Biochemist: The target is an ergosterol biosynthesis protein from Venturia: MSAPLLFKIASAINAISIPGHLVMGLNKVYPSLRLLGDEKHAGALAGARNSWDNVHVLLLVNAILNYQWSQIGGPRTQGEKIIVLAMFLAGLPSSFRYFKAKEYGGVGPMLIAPASTLIGMLMSN

The starting minibinder is: MLTQEMLQEVLEKYFAAKAAADKAYDNPDDPELRKEFTDKLKEHVKALNRVFEKLLPPEIVKIMMSS

Computed backbone of the complex, before any changes:
Amino acid sequence: MSAPLLFKIASAINAISIPGHLVMGLNKVYPSLRLLGDEKHAGALAGARNSWDNVHVLLLVNAILNYQWSQIGGPRTQGEKIIVLAMFLAGLPSSFRYFKAKEYGGVGPMLIAPASTLIGMLMSN
Amino acid sequence: MLTQEMLQEVLEKYFAAKAAADKAYDNPDDPELRKEFTDKLKEHVKALNRVFEKLLPPEIVKIMMSS
């Protein structure tokens, strides 16, 4: 398993998670958020919907970054290395929450992809 | 290996699927809007699969698509 392949795997997991995230949104998340449709909860609904939808951007950014890292041999700058570490660390509690909720598809982009990126980075140092 | 045209297609199909998802969310009782989302999503996935076929070893692509 080479570092370029690990970055490509991370890129692919992030990218395929975009349509999966859209499906989960429409099938599970959005209907449940609609139950908060009272005006008293408008701020929480907006926050939750915005957070859900902004994850599509995060998945896209991570897919692009990992693709680029697969082409150049890994993260180059300290800022990029901080991004890799931050995504891995933030992904741990997110993955545990998805696992506990039996939403196992969330473990891919939240744990497997960031772990693949991190291992690829460590191999390229 | 990736062309600008391939990336542009992935993005266009994403935005089409996202817009269709938003419409389906705003009109939850309209099955036609849900079907439109499904159709746009399929086109987005097809665009992604073309990218995956260029980037990954064939055996990895087969595993990912056979789930």

Structural biologist: All structures and binding effects here come from computational prediction rather than laboratory measurement.

Biochemist: How would you categorise the binder replacement His44Phe?

Structural biologist: As affinity-enhancing, by prediction. In helix 2, histidine rests on target Pro19; phenylalanine also reaches Ile18, probably suiting this nonpolar patch better. This mutant becomes the template, the best design so far.

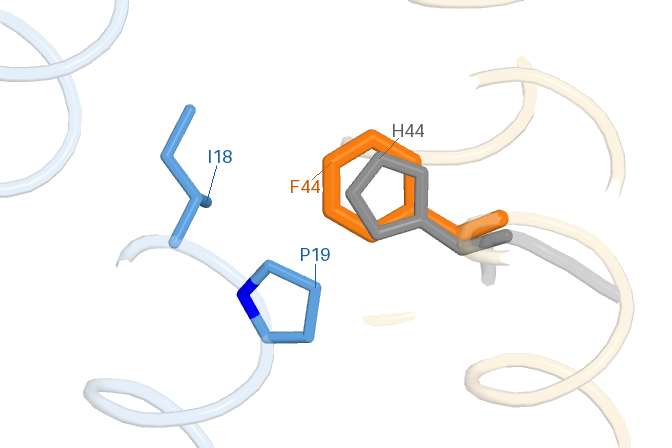
His44Phe beside target Ile18 and Pro19, with the old side chain gray, the new one orange and target residues blue. Here and below, any dashes link polar atoms that lie close in one sampled model; the description keeps to bonds found in a majority of the models.

Biochemist: Should I worry that Phe44Trp might wreck binding?

Structural biologist: Yes, predicted binding worsens sharply. The mutant has no reliable docked position, so I can only infer that tryptophan is too bulky where phenylalanine meets target Ile18 and Pro19.

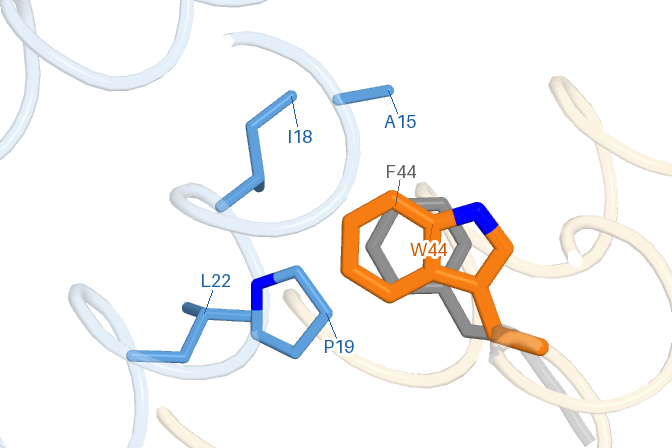
Phe44Trp with target Ala15, Ile18, Pro19 and Leu22.

Biochemist: Would dropping Met1Arg + Tyr14Phe mean missing a better binder?

Structural biologist: No, predicted binding declines. Either residue at position 1 only grazes target Tyr67. In helix 1, Phe14 keeps tyrosine's packing against target Ile18, Leu22 and His56 but loses the hydrogen bond to His56, a plausible cause that this pair cannot isolate.

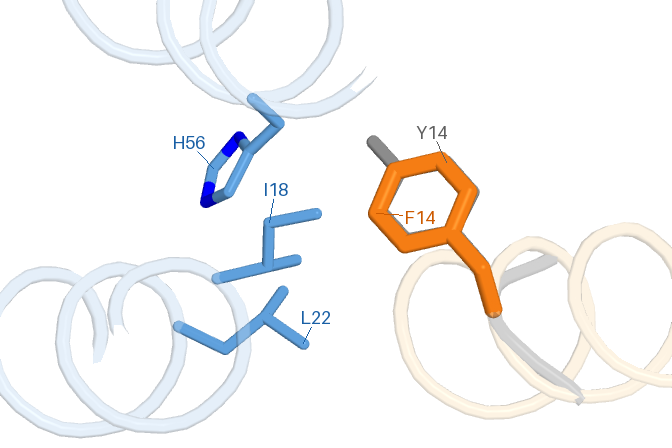
Tyr14Phe with target Ile18, Leu22 and His56.

Biochemist: I need something at least as good as the template. Does Phe37Leu qualify?

Structural biologist: No, it falls short in the prediction. From helix 2, phenylalanine spans target Leu22, Val23 and Leu26. Leucine reaches only Leu26, apparently too small to cover the patch.

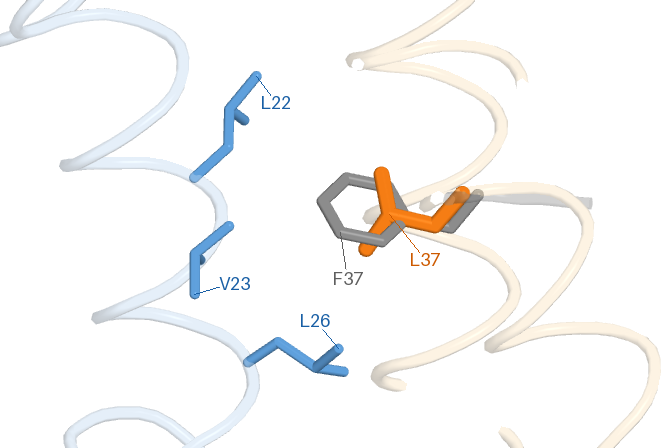
Phe37Leu with target Leu22, Val23 and Leu26.

Biochemist: Where would you class Ala47Val + Lys54Ile?

Structural biologist: As strongly affinity-enhancing in the model. Position 47 has no lasting target contact either way. Loop residue Lys54 has none either, whereas isoleucine settles on target Ala12, and binder Leu2 and Leu7 gain target Ile64. Extra nonpolar packing may explain the gain, though neither replacement appears alone. Both enter the template.

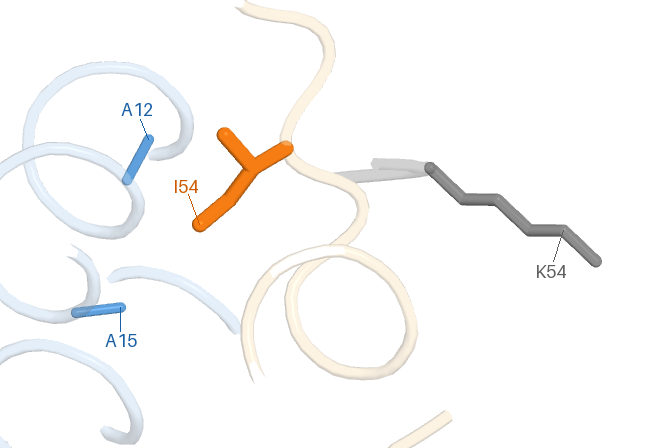
Lys54Ile with target Ala12 and Ala15, the old binder laid onto the new pose.

Biochemist: Is Tyr25Ile + Glu36Asn + Ser66Glu a danger to binding?

Structural biologist: No, it is expected to enhance it. In helix 1, Ile25 gives up tyrosine's side-chain hydrogen bonds to target Tyr30 and Arg34, but keeps the backbone bond to Arg34 and packs against Leu26 and Tyr30. Positions 36 and 66 form no stable contacts before or after, while binder Met65 gains target Val23 and Asn27. The credit can't be divided, and all three join the template.

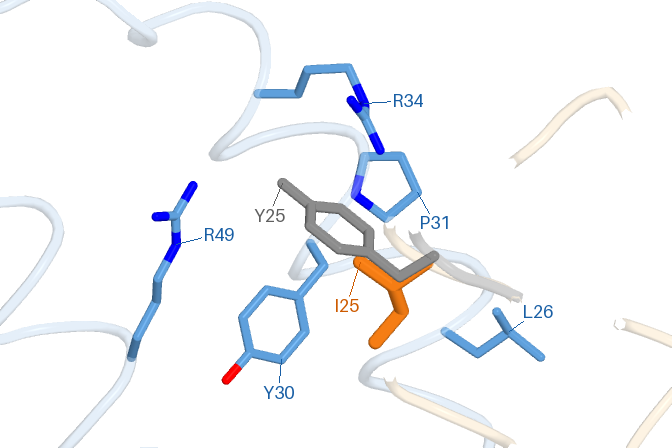
Tyr25Ile with target Leu26, Tyr30, Pro31, Arg34 and Arg49.

Biochemist: I'm tempted to skip Ala17Gly + Phe37Asp. Would I lose a better binder?

Structural biologist: No, predicted binding collapses, and no trustworthy pose emerges. Aspartate would put a charge where phenylalanine covers target Leu22, Val23 and Leu26. Ala17 only brushes target Leu22, but glycine could loosen helix 1.

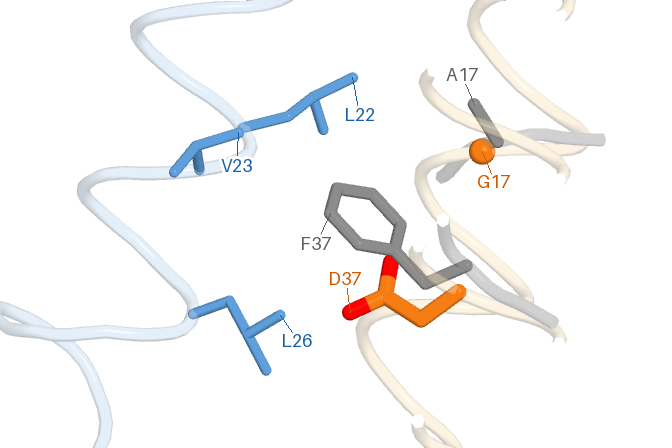
Phe37Asp and Ala17Gly laid onto the earlier pose, with target Leu22, Val23 and Leu26.

Biochemist: Does Phe44Ile + Phe52Ile at least match the template?

Structural biologist: No, it is predicted to fall far short. Phe44 covers target Ile18, Pro19 and Leu22, whereas isoleucine just skims Ile18. Phe52, late in helix 2, contacts target Ala15, Leu60, Ala63, Ile64 and Tyr67; isoleucine meets Ile16 instead. The binder shifts, perhaps because branched chains can't fill the rings' places.

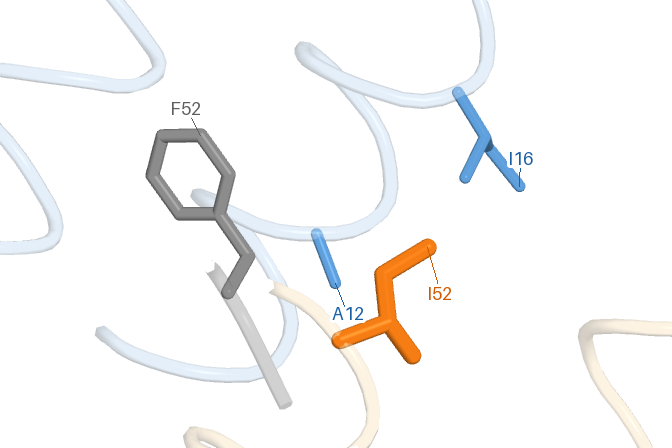
Phe52Ile with target Ala12 and Ile16, the old binder laid onto the new pose.

Biochemist: What category does Phe52Val fall into?

Structural biologist: Affinity-reducing, as computed. Valine loses the ring's broad contact and only grazes target Ala12 and Ile16. The pose moves, and binder Leu2 and Leu7 leave target Ile64, suggesting that Phe52 anchors this end.

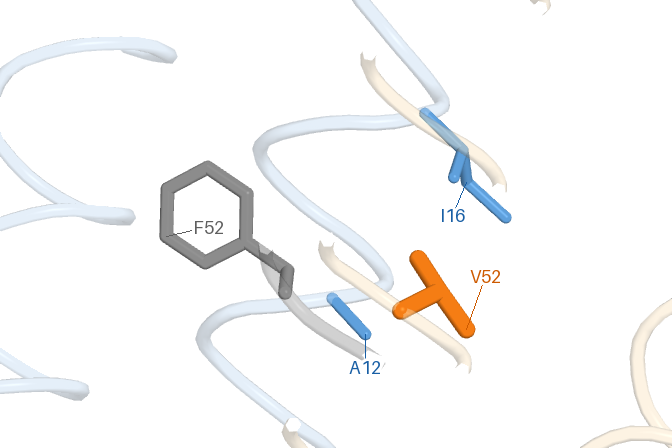
Phe52Val with target Ala12 and Ile16, the old binder laid onto the new pose.

Biochemist: Might Phe44Ser + Met65His ruin binding?

Structural biologist: Yes, predicted binding is much worse. Small, polar Ser44 hardly reaches target Pro19. In helix 3, His65 loses methionine's packing on target Val23 and its backbone hydrogen bond to Asn27. The binder shifts, and either loss could contribute.

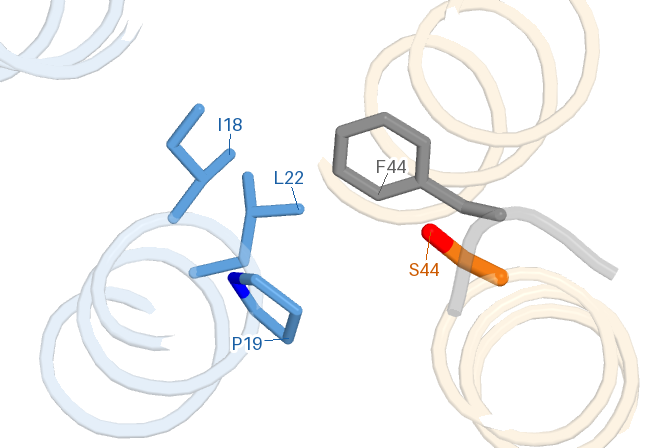
Phe44Ser with target Ile18, Pro19 and Leu22.

Biochemist: Would leaving out Tyr14Leu + Lys18Tyr cost me an improvement?

Structural biologist: No, modelled binding declines. Leu14 loses the hydrogen bond to target His56 and only brushes Ile18, Leu22 and Leu60. Further along helix 1, Tyr18 trades lysine's salt bridge with target Asp53 for hydrogen bonds to Arg49 and Asp53, which apparently don't cover the losses.

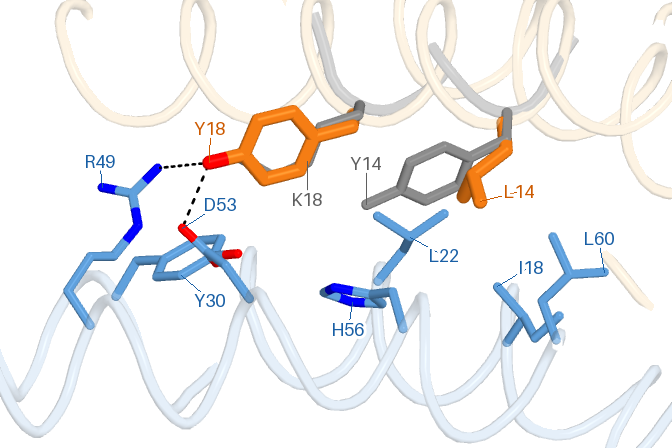
Lys18Tyr and Tyr14Leu with target Ile18, Leu22, Tyr30, Arg49, Asp53, His56 and Leu60.

Biochemist: Does Ala24Val clear the template's bar?

Structural biologist: No, it is predicted to bind less well. Valine packs against target Leu26, which alanine scarcely reaches, but binder Tyr14 and Lys18 lose target Leu22. Added bulk may nudge helix 1 out of place.

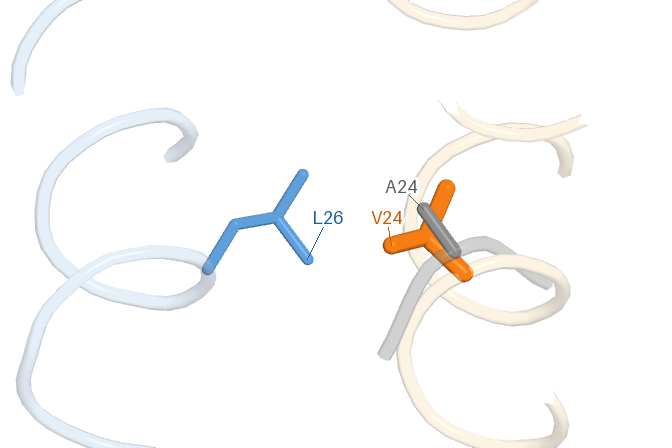
Ala24Val with target Leu26.

Biochemist: How would you label Leu7Ile + Leu11Arg + Leu41Phe?

Structural biologist: Affinity-reducing, by prediction. Ile7 retains target Ile64, and Arg11 loses leucine's faint touch on target Leu60. In helix 2, Phe41 keeps target Pro19 and adds Val23, but binder Met64 and Met65 lose target Gly20 and Val23, respectively. This mutant alone can't assign the blame.

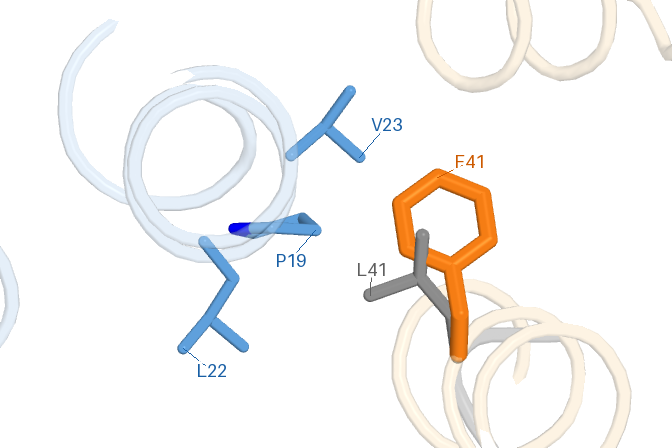
Leu41Phe with target Pro19, Leu22 and Val23.

Biochemist: Should Tyr14Glu + Lys18Arg + Val51Ile worry me?

Structural biologist: Yes, expected binding drops steeply. Glu14 lacks tyrosine's packing and hydrogen bond, only skimming target Ile18 and His56. Arg18 keeps target Leu22 but, despite its positive charge, loses the Asp53 salt bridge. Position 51 grazes target Tyr67 either way, so I suspect the helix 1 replacements.

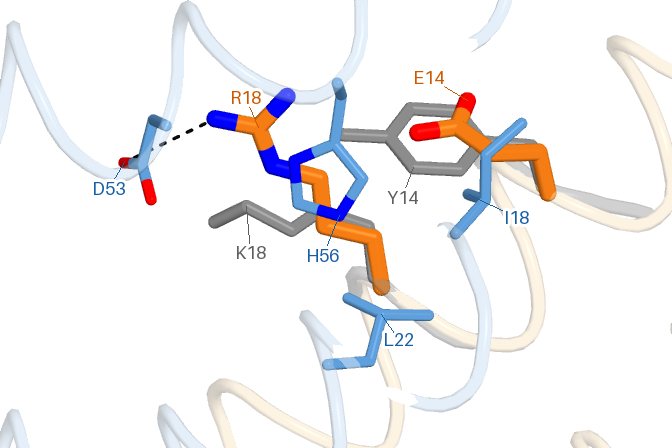
Lys18Arg and Tyr14Glu with target Ile18, Leu22, Asp53 and His56.

Biochemist: If I drop Leu2Glu + Tyr14Leu + Ile25Gln, do I miss a stronger binder?

Structural biologist: No, predicted binding is far weaker. Near the N-terminus, Glu2 abandons target Ile64 and Tyr67. Leu14 again loses its hold on target His56, and Gln25 keeps target Tyr30 but not Leu26. The pose shifts, probably from thinner nonpolar packing at several sites.

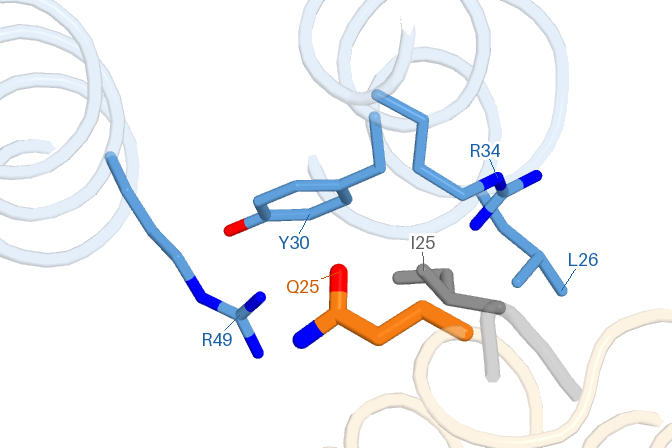
Ile25Gln with target Leu26, Tyr30, Arg34 and Arg49.

Biochemist: Is Ala17Gln + Ala24Phe at least the template's equal?

Structural biologist: No, it falls well below in the model. Gln17, like alanine, only brushes target Leu22. Phe24 gains target Leu26, but binder Tyr14 loses target Ile18, Leu22 and the His56 hydrogen bond. That echoes Ala24Val, though Gln17 may contribute.

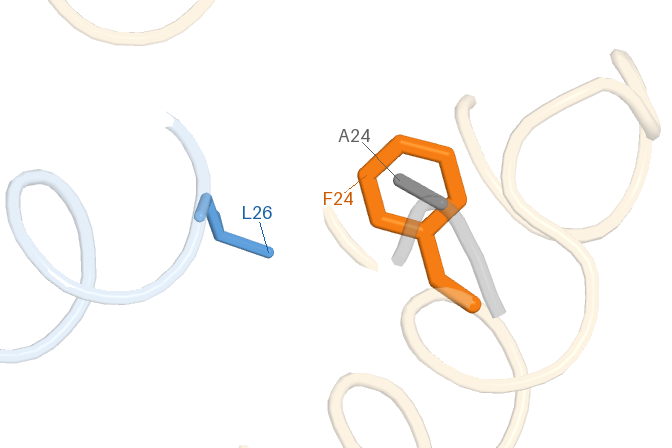
Ala24Phe with target Leu26.

Biochemist: And the category for Leu41Phe alone?

Structural biologist: Affinity-reducing, as predicted here. The ring again adds target Val23 to leucine's Pro19 contact, while binder Met64 loses target Gly20 and Met65 loses Val23. This replacement suffices for a decline, probably by crowding helix 3.

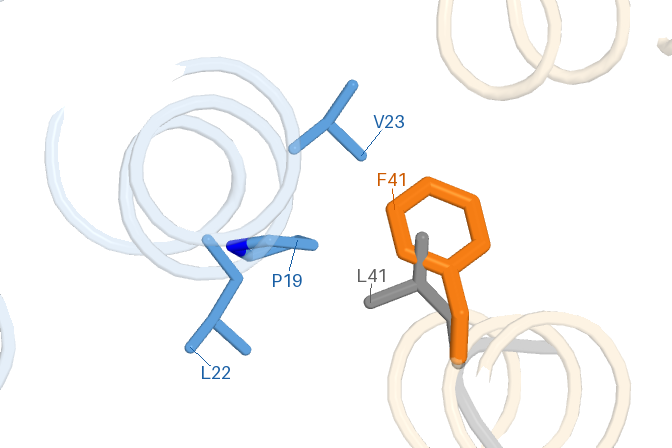
Leu41Phe as a single replacement, with target Pro19, Leu22 and Val23.

Biochemist: Which design comes out best?

Structural biologist: The template carrying Tyr25Ile + Glu36Asn + His44Phe + Ala47Val + Lys54Ile + Ser66Glu, predicted to bind far better than the starting design, with a confidently modelled interface: MLTQEMLQEVLEKYFAAKAAADKAIDNPDDPELRKNFTDKLKEFVKVLNRVFEILLPPEIVKIMMES

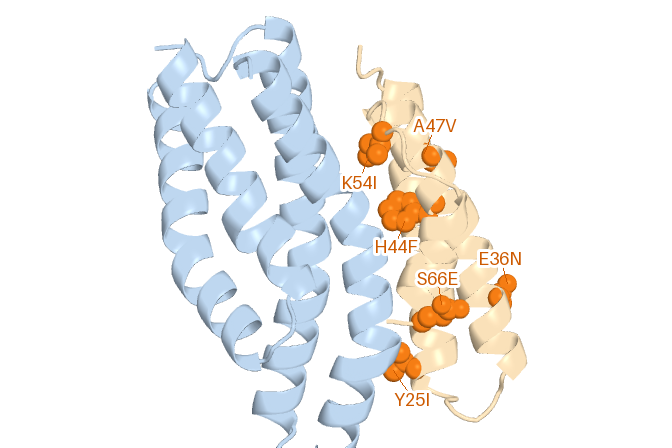
The final complex, with the target pale blue, the binder pale orange and side chains that differ from the start as orange spheres.

Biochemist: What does this target want from a binder?

Structural biologist: The predictions favor closely fitted nonpolar side chains along its helices. Binder phenylalanines carry much of the interface: Phe37 on target Leu22, Val23 and Leu26; Phe44 on target Ile18, Pro19 and Leu22; and Phe52 between target Ala15 and the stretch from Leu60 to Tyr67. Binder Leu2, Ile25, Ile54, Met64 and Met65 extend that packing, though their individual worth is unresolved.

The favored polar contacts come with packing too: binder Tyr14 hydrogen bonds to target His56, and binder Lys18 pairs with target Asp53, though neither is varied alone.

The predictions argue against shrinking the three phenylalanines, putting charges on the nonpolar patches, or enlarging binder Ala24, Leu41 or Phe44. A bigger side chain can gain a contact while costing its neighbours theirs.